The target is a DUF306 domain-containing protein from Burkholderiales.

Target sequence: MPPTPRLAWLAAPVLMALTACAMPGAPDAAPLVGSEWRLEDMGGRGVLDTVQATLAFPEAGRVAGNSSCNRFFGSYTLMQDRIALGQLGGTRMACAPAVDEQETRYLDALQKAQRLEVRGRTMLMHVQGWEKPLRFVRTKP

Starting minibinder: NEELRREFRMKEREFLQGQIGDKGDKADMERQLREAEAAGIPGPGKPSAEQVRFAIAFLEKGLRDAQENFAAARAEFLIRLAQ

The predicted pose of the binder on its target:
């Protein structure tokens, strides 16, 4: 139990209990805004060599990318390392069966994303119910 | 110089195919924008007009960036070819 903060006397405008609790040091997600990423592995299954699946964060709260066959876009929220994507829109072309299967799995994984981690030029995105994450490499900047 | 030319032709082909694909995606998104504007309020599972406008703007930026990158690659190729 920490010692009682100086309550209203000290912290009244200085942020009351609202004000006295600084939360140091939860690991921040690396800055995502402006970054672009390419998918390298999807839950340990790898990815097809002939297409690219991507994820970009062009503005705060917005995502966009290529899902292998189609373009997609939508919103996200991020609090510390917890990410949640909103509903995704996009194009609706069909491709070869293997490409469509990868696309479906990738988009489904994104909708179930729970946490992200940036390790240098690698991003791991942890998916609900998966033992292994999505793994990305940074392509911009 | 044959290997250098082959390498550049591969980059050029990727660039041109990407431009064609991205312009097609843009046309599809412009149709989606007209549909969203006509609907007013997005239905379940449908993007808002604002979301579609954002997607179009991001795609347009990507098209421009690719054009600039290819122009730089072509300039470098011509310099290396002259050596």
């Amino acid at each position: 139990m920490p010692p009682t903060p100086r309550l209203a006397w000290l912290a009244a405008p200085v942020l009351m209990a609202l004000t006295a609790c600084a939360m140091p040091g939860a690991p921040d997600a690396a800055p995502l805004v402006g970054s672009e990423w390419r998918l390298e592995d999807m839950g340990g299954r790898g990815v097809l060599d002939t297409v690219q699946a991507t994820l970009a964060f062009p503005e705060a709260g917005r995502v966009a990318g290529n899902s292998s066959c189609n373009r997609f876009f939508g919103s996200y929220t991020l609090m510390q390392d917890r990410i949640a994507l909103g509903q995704l829109g996009g194009t609706r072309m069909a491709c070869a069966p293997a490409v469509d299967e990868q696309e479906t799995r990738y988009l489904d994984a994104l909708q179930k994303a729970q946490r992200l981690e940036v390790r240098g030029r690698t991003m791991l995105m942890h998916v609900q119910g998966w033992e292994k994450p999505l793994r990305f490499v940074r392509t911009k900047p | 110089n044959e290997e250098l030319r082959r390498e550049f032709r591969m980059k050029e082909r990727e660039f041109l195919q990407g431009q064609i694909g991205d312009k097609g995606d843009k046309a599809d998104m412009e149709r989606q924008l007209r549909e969203a504007e006509a609907a007013g309020i997005p239905g379940p599972g449908k993007p808002s007009a604002e979301q579609v406008r954002f997607a179009i703007a991001f795609l347009e930026k990507g098209l421009r960036d690719a054009q600039e990158n290819f122009a730089a690659a072509r300039a470098e190729f011509l310099i290396r070819l002259a050596q």

All structures and binding outcomes here are predictions from a modelled interface, and none was measured.

## Mutant 1: D25G + D28V

For the D25G + D28V mutant, predicted affinity fell relative to the starting design, which remained the parent. Both aspartates sat in the binder's first helix against target T91, and D25 also formed a salt bridge with target R71. The mutant could not be placed reliably on the target. Glycine cannot form that bridge and tends to loosen helices, but the valine may share the blame.

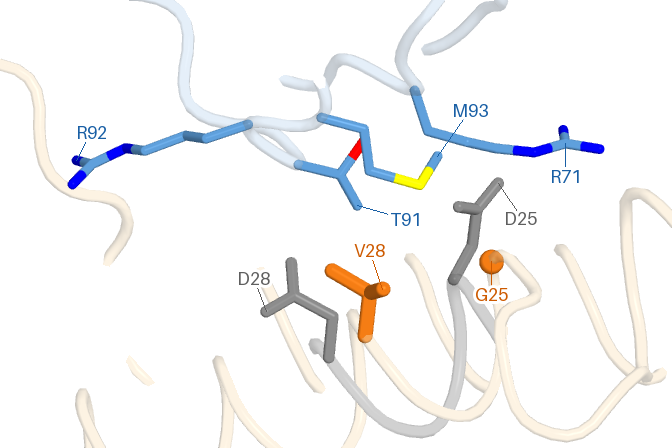
D25G + D28V laid onto the parent's pose near target R71, T91, R92 and M93, with old side chains gray, new ones orange and target residues blue. In every panel, a dashed line is a polar contact in that particular model; the text follows the consensus of the predictions, so the two can differ.

## Mutant 2: F58S

F58S made for a worse predicted binder and was dropped. In the parent, this ring in the second helix covered target A56, P58 and A64. Serine is probably too small and polar for that nonpolar patch, and no convincing binding mode emerged.

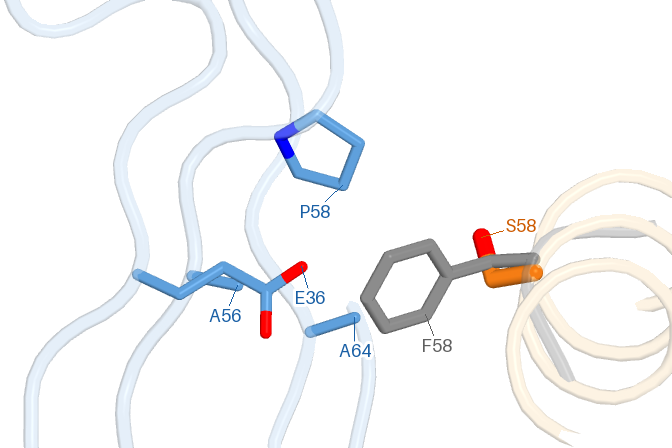
F58S laid onto the parent's pose, with target E36, A56, P58 and A64.

## Mutant 3: P44Y + F54W

The P44Y + F54W form was predicted to perform worse than the parent. Binder P44, in the loop, had only grazed target Q87, whereas F54, in the second helix, lay against target P58, E59 and R62. The mutant's placement was uncertain. Tryptophan may have been too bulky, or losing proline may have slackened the loop.

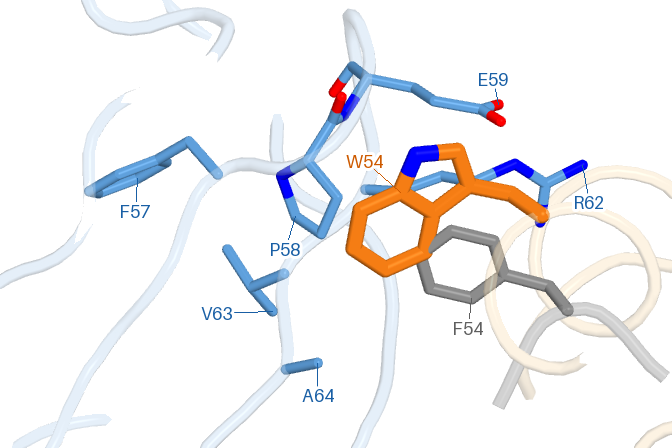
F54W on the parent's pose, among target P58, E59, R62 and A64.

## Mutant 4: G21N

Following G21N, predicted binding was enhanced, and this mutant became the parent. Neither residue at this first-helix position kept a steady contact with the target, so the contacts do not explain the gain.

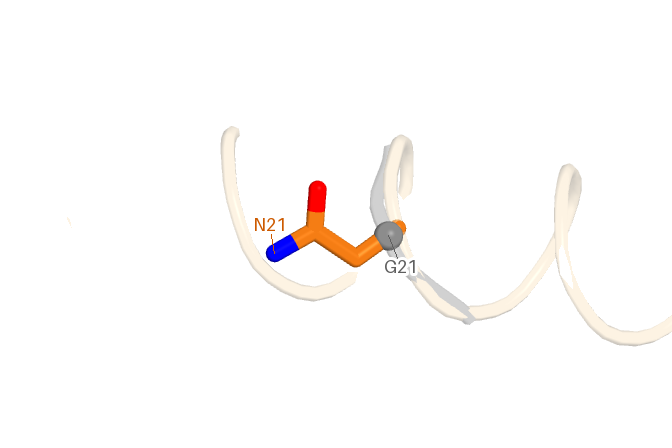
G21N, with no target residue near enough to be drawn.

## Mutant 5: G45P + F54Y

Compared with the parent, G45P + F54Y was computed to bind far more weakly. Binder G45 had just brushed target Q87 from the loop, while F54 rested on target P58, E59 and R62. The model found no dependable pose. Proline restricts the backbone and tyrosine adds a hydroxyl that needs a partner, so either could have spoiled the fit.

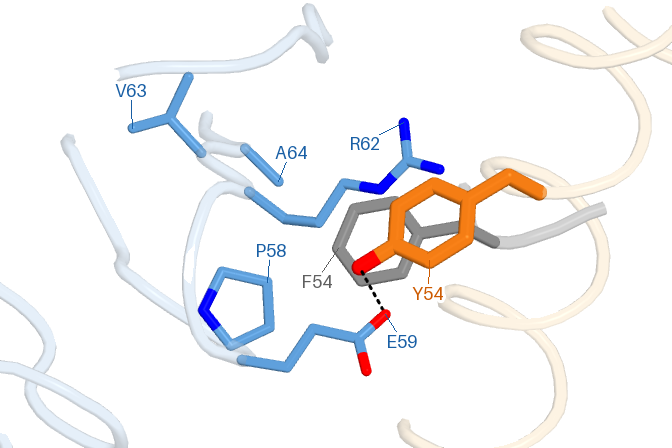
F54Y beside target P58, E59, R62, V63 and A64.

## Mutant 6: E14V + K23E

When modelled, E14V + K23E helped binding, and both changes were kept. Neither first-helix position touched the target steadily before or after, although binder M29 regained a contact with target T91. The benefit may have been indirect and cannot be assigned to either change.

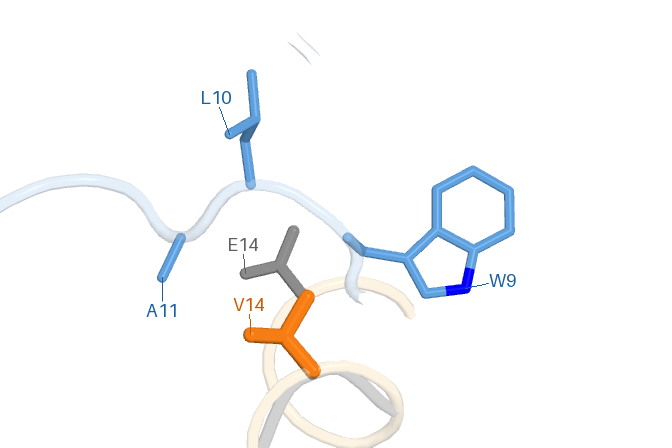
E14V near target W9, L10 and A11, with the earlier binder laid onto the mutant's pose.

## Mutant 7: Q51R + F54W

For Q51R + F54W, predicted affinity fell far below the parent's. In the binder's second helix, Q51 had leaned on target F73, and F54 had fitted among target P58, E59, R62, V63 and A64. As with the earlier tryptophan mutant, no clear pose emerged. That suggests the larger ring fitted poorly, although arginine near target R62 could also have hurt.

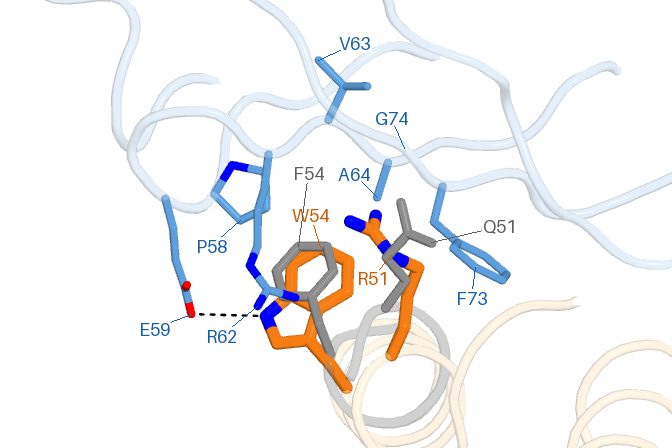
Q51R + F54W with target P58, E59, R62, A64, F73 and G74.

## Mutant 8: K46Q

K46Q made for an essentially unchanged binder in the prediction and was not kept. The loop lysine had sat near the like charge of target R92, while glutamine made no lasting contact. That repulsion apparently cost little, perhaps because water screened it.

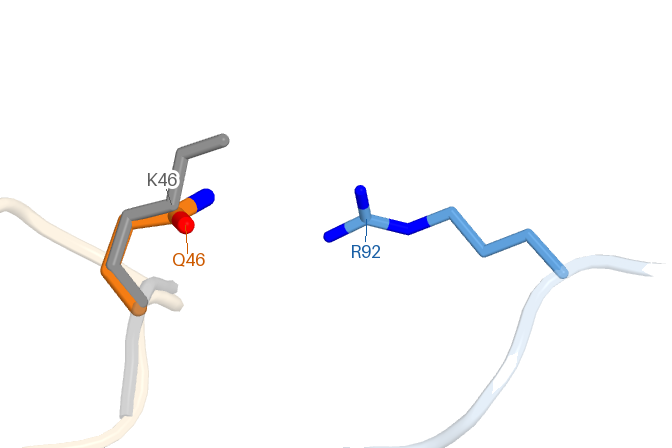
K46Q and target R92.

## Mutant 9: N21E + A55E

The N21E + A55E form was predicted to perform far worse than the parent. Binder N21 had no regular partner, but A55, in the second helix, lay directly against target F73. The mutant could not be docked with confidence. Pushing a larger, charged side chain against that ring is the likelier cause, though it was not tested alone.

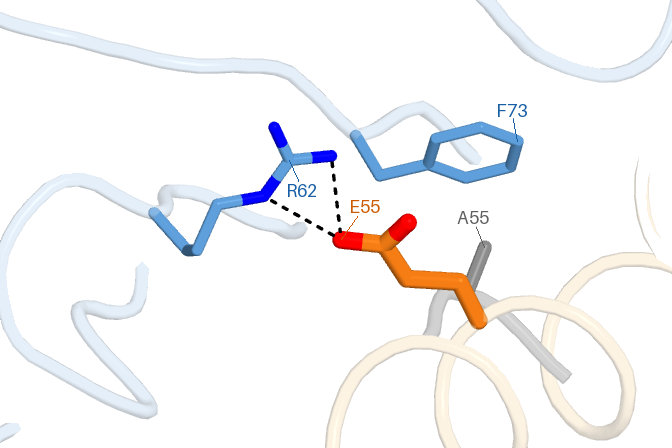
A55E beside target R62 and F73.

## Mutant 10: V52A + F54D

Following V52A + F54D, predicted binding was greatly reduced. Binder V52 had touched target F73, and F54 had filled the site around target P58 and R62. Both changes removed nonpolar surface from the second helix, and the pose became unreliable. Aspartate may also have been repelled by target E59.

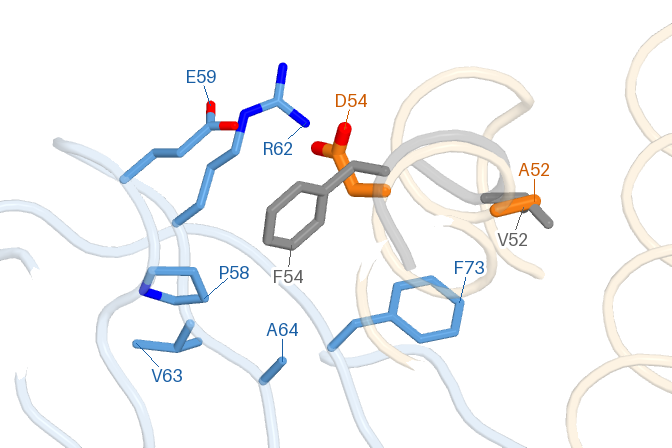
V52A + F54D on the parent's pose, with target P58, E59, R62 and F73.

## Mutant 11: M10W

Against the parent, M10W came out weaker in the prediction. Neither methionine nor tryptophan at this first-helix position held a steady target contact, leaving the loss unexplained.

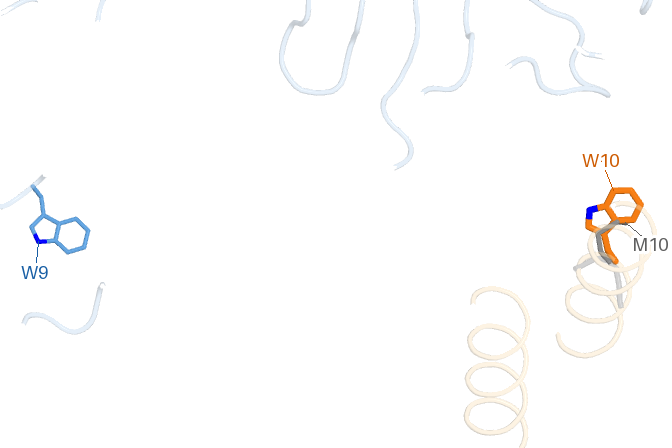
M10W near target W9.

## Mutant 12: F54L

Binding was modelled for F54L, which hurt it badly. The parent's ring had spanned target P58, E59, R62, V63 and A64, and with leucine no trustworthy complex formed. Since this change came alone, it suggests that the site needed the reach and flat shape of phenylalanine as well as its hydrophobicity.

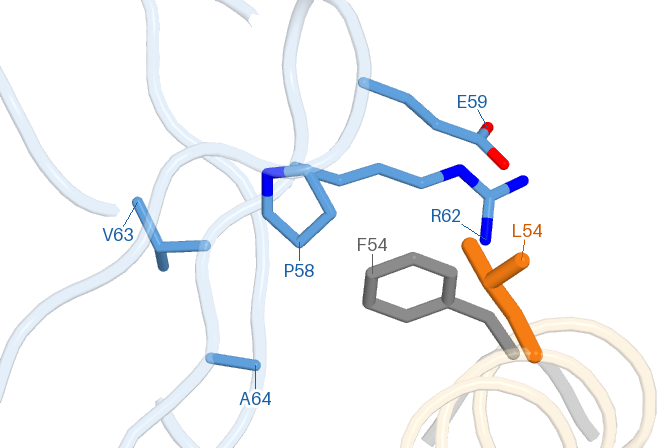
F54L laid onto the parent's pose, among target P58, E59, R62, V63 and A64.

## Mutant 13: D25Q + F54L

For D25Q + F54L, computed affinity dropped steeply relative to the parent. Binder Q25 gave up the salt bridge to target R71, but hydrogen-bonded to target T91 and the backbone of C69 and R71, and packed against N70, R71, T91 and M93. Binder K61 gained a salt bridge to target E36, with binder D65 unfavorably close to the same glutamate.

Meanwhile, binder L54 reached only target E59 and R62, losing P58, V63 and A64. Given the result for F54L alone, that loss probably outweighed anything the glutamine offered.

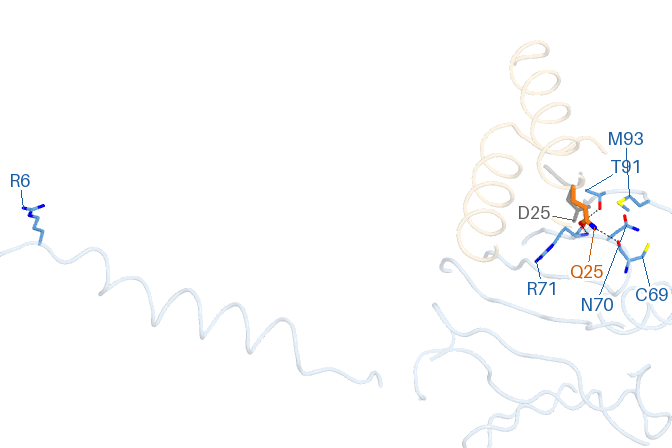
D25Q with target C69, N70, R71, T91 and M93.

## Mutant 14: M10K + Q51L

M10K + Q51L made for a better predicted binder and became the parent. Where binder Q51 had touched only target F73, leucine also reached R62 and G74. Binder position 10 still had no steady partner, and M29 lost its contact with target T91. Broader nonpolar packing on the target's strands is a plausible explanation, but neither change was isolated.

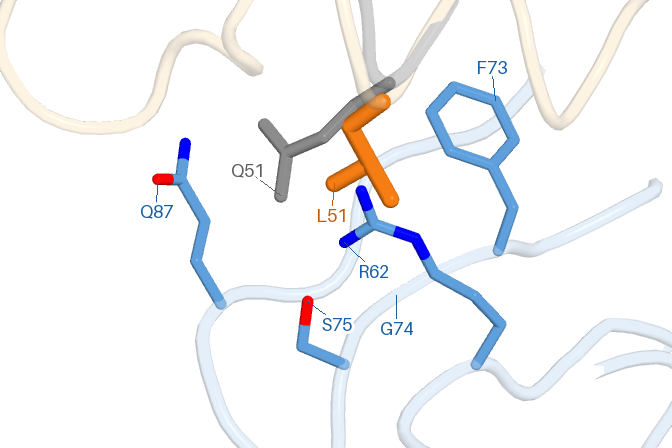
Q51L beside target R62, F73 and G74.

## Mutant 15: M29L

The M29L form was predicted to perform on a par with the parent, so methionine stayed. In the first helix, leucine kept the contact with target F73 and traded R71 for T91, while binder F54 also reached target F73. Either nonpolar side chain seemed adequate.

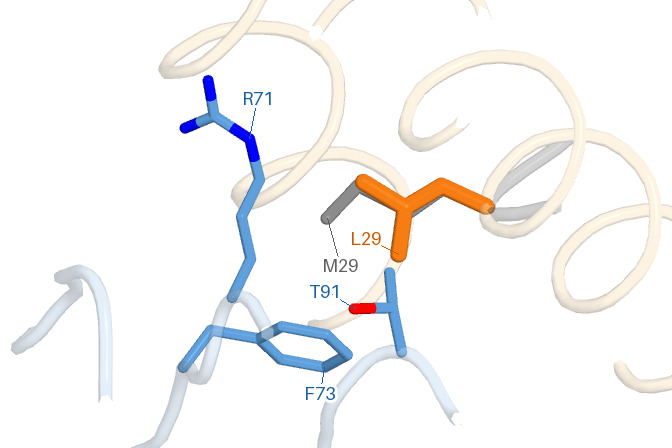
M29L with target R71, F73 and T91.

## Mutant 16: D25N

Following D25N, modelled binding was enhanced, and the change was carried forward. Asparagine lost the salt bridge to target R71 but still lay against R71 and T91. It added packing on target N70 and hydrogen bonds to T91 and the C69 backbone. Unlike aspartate, an amide can donate hydrogen bonds, which may suit these target loops better.

Further along the helix, binder K10 now formed a salt bridge with target D49, and V14 settled against target T50 and Q52.

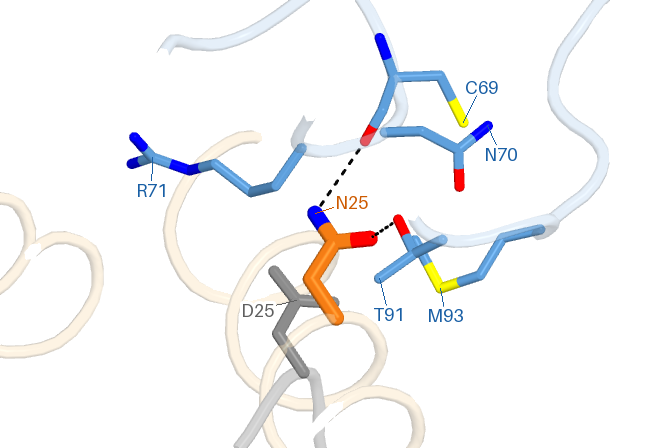
D25N among target C69, N70, R71, T91 and M93.

## Mutant 17: K10Q

K10Q and the parent were about equivalent in predicted binding, and lysine was retained. A hydrogen bond to the backbone of target D49 replaced the salt bridge to that residue, so a positive charge did not appear essential here.

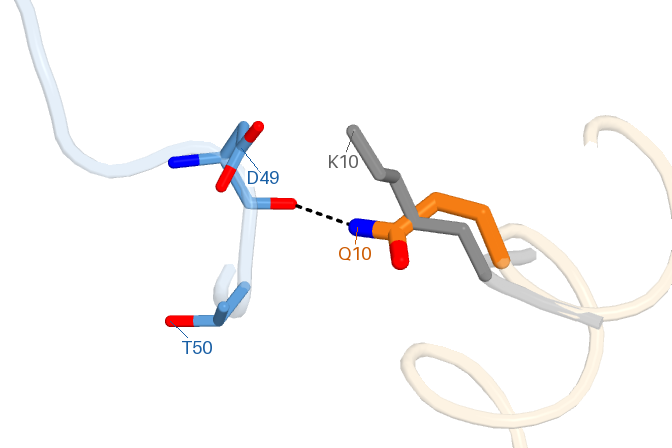
K10Q near target D49 and T50.

## Mutant 18: M29L + L51Q

In the model, M29L + L51Q neither helped nor hurt binding, and the parent stood. Binder residue 29 kept target T91 but lost R71 and F73. Binder residue 51 went from packing against target F73 and G74 to skimming F73, and F54 lost target E59. The thinner contacts do not explain the level result, which cautions against crediting Q51L alone for the earlier gain.

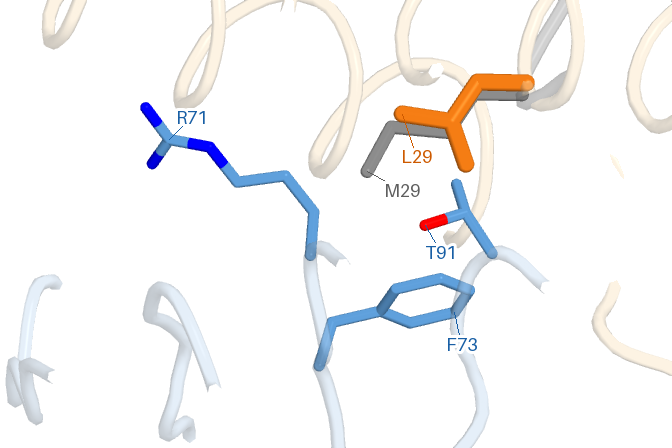
M29L beside target R71, F73 and T91.

## The best design and what the target favors

Mutant 16 ranked highest, carrying M10K + E14V + G21N + K23E + D25N + Q51L. It was predicted to bind far better than the start, with a confidently modelled interface.

Final sequence: NEELRREFRKKERVFLQGQINDEGNKADMERQLREAEAAGIPGPGKPSAELVRFAIAFLEKGLRDAQENFAAARAEFLIRLAQ

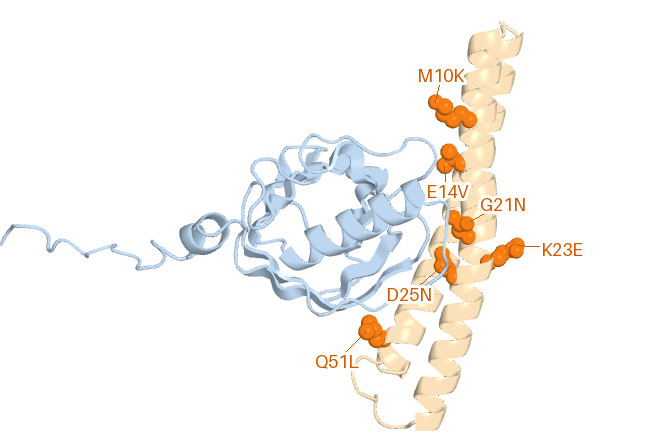
The whole final complex, with the target pale blue, the binder pale orange and side chains that differ from the start as orange spheres.

The predictions favor a nonpolar face against the target's strands. Binder F54 and F58 cover the patch around target P58 and A64, while binder M29, P47, L51 and a small A55 surround target F73. Position 29 also tolerated leucine, and position 51 glutamine.

Beside that core, they favor asparagine at binder position 25, hydrogen-bonding to target C69 and T91. Binder D22 pairs with target R71, and binder D28 and Q32 bond to the target backbone at R92 and G90. At the edges, lysine and glutamine served about equally at binder positions 10 and 46.

They argue against serine at binder position 58, tryptophan at 10 and, from paired changes only, glycine at 25 or a charge at 51 or 55. Above all, they favor keeping F54, since every mutant that replaced it was predicted to bind more weakly.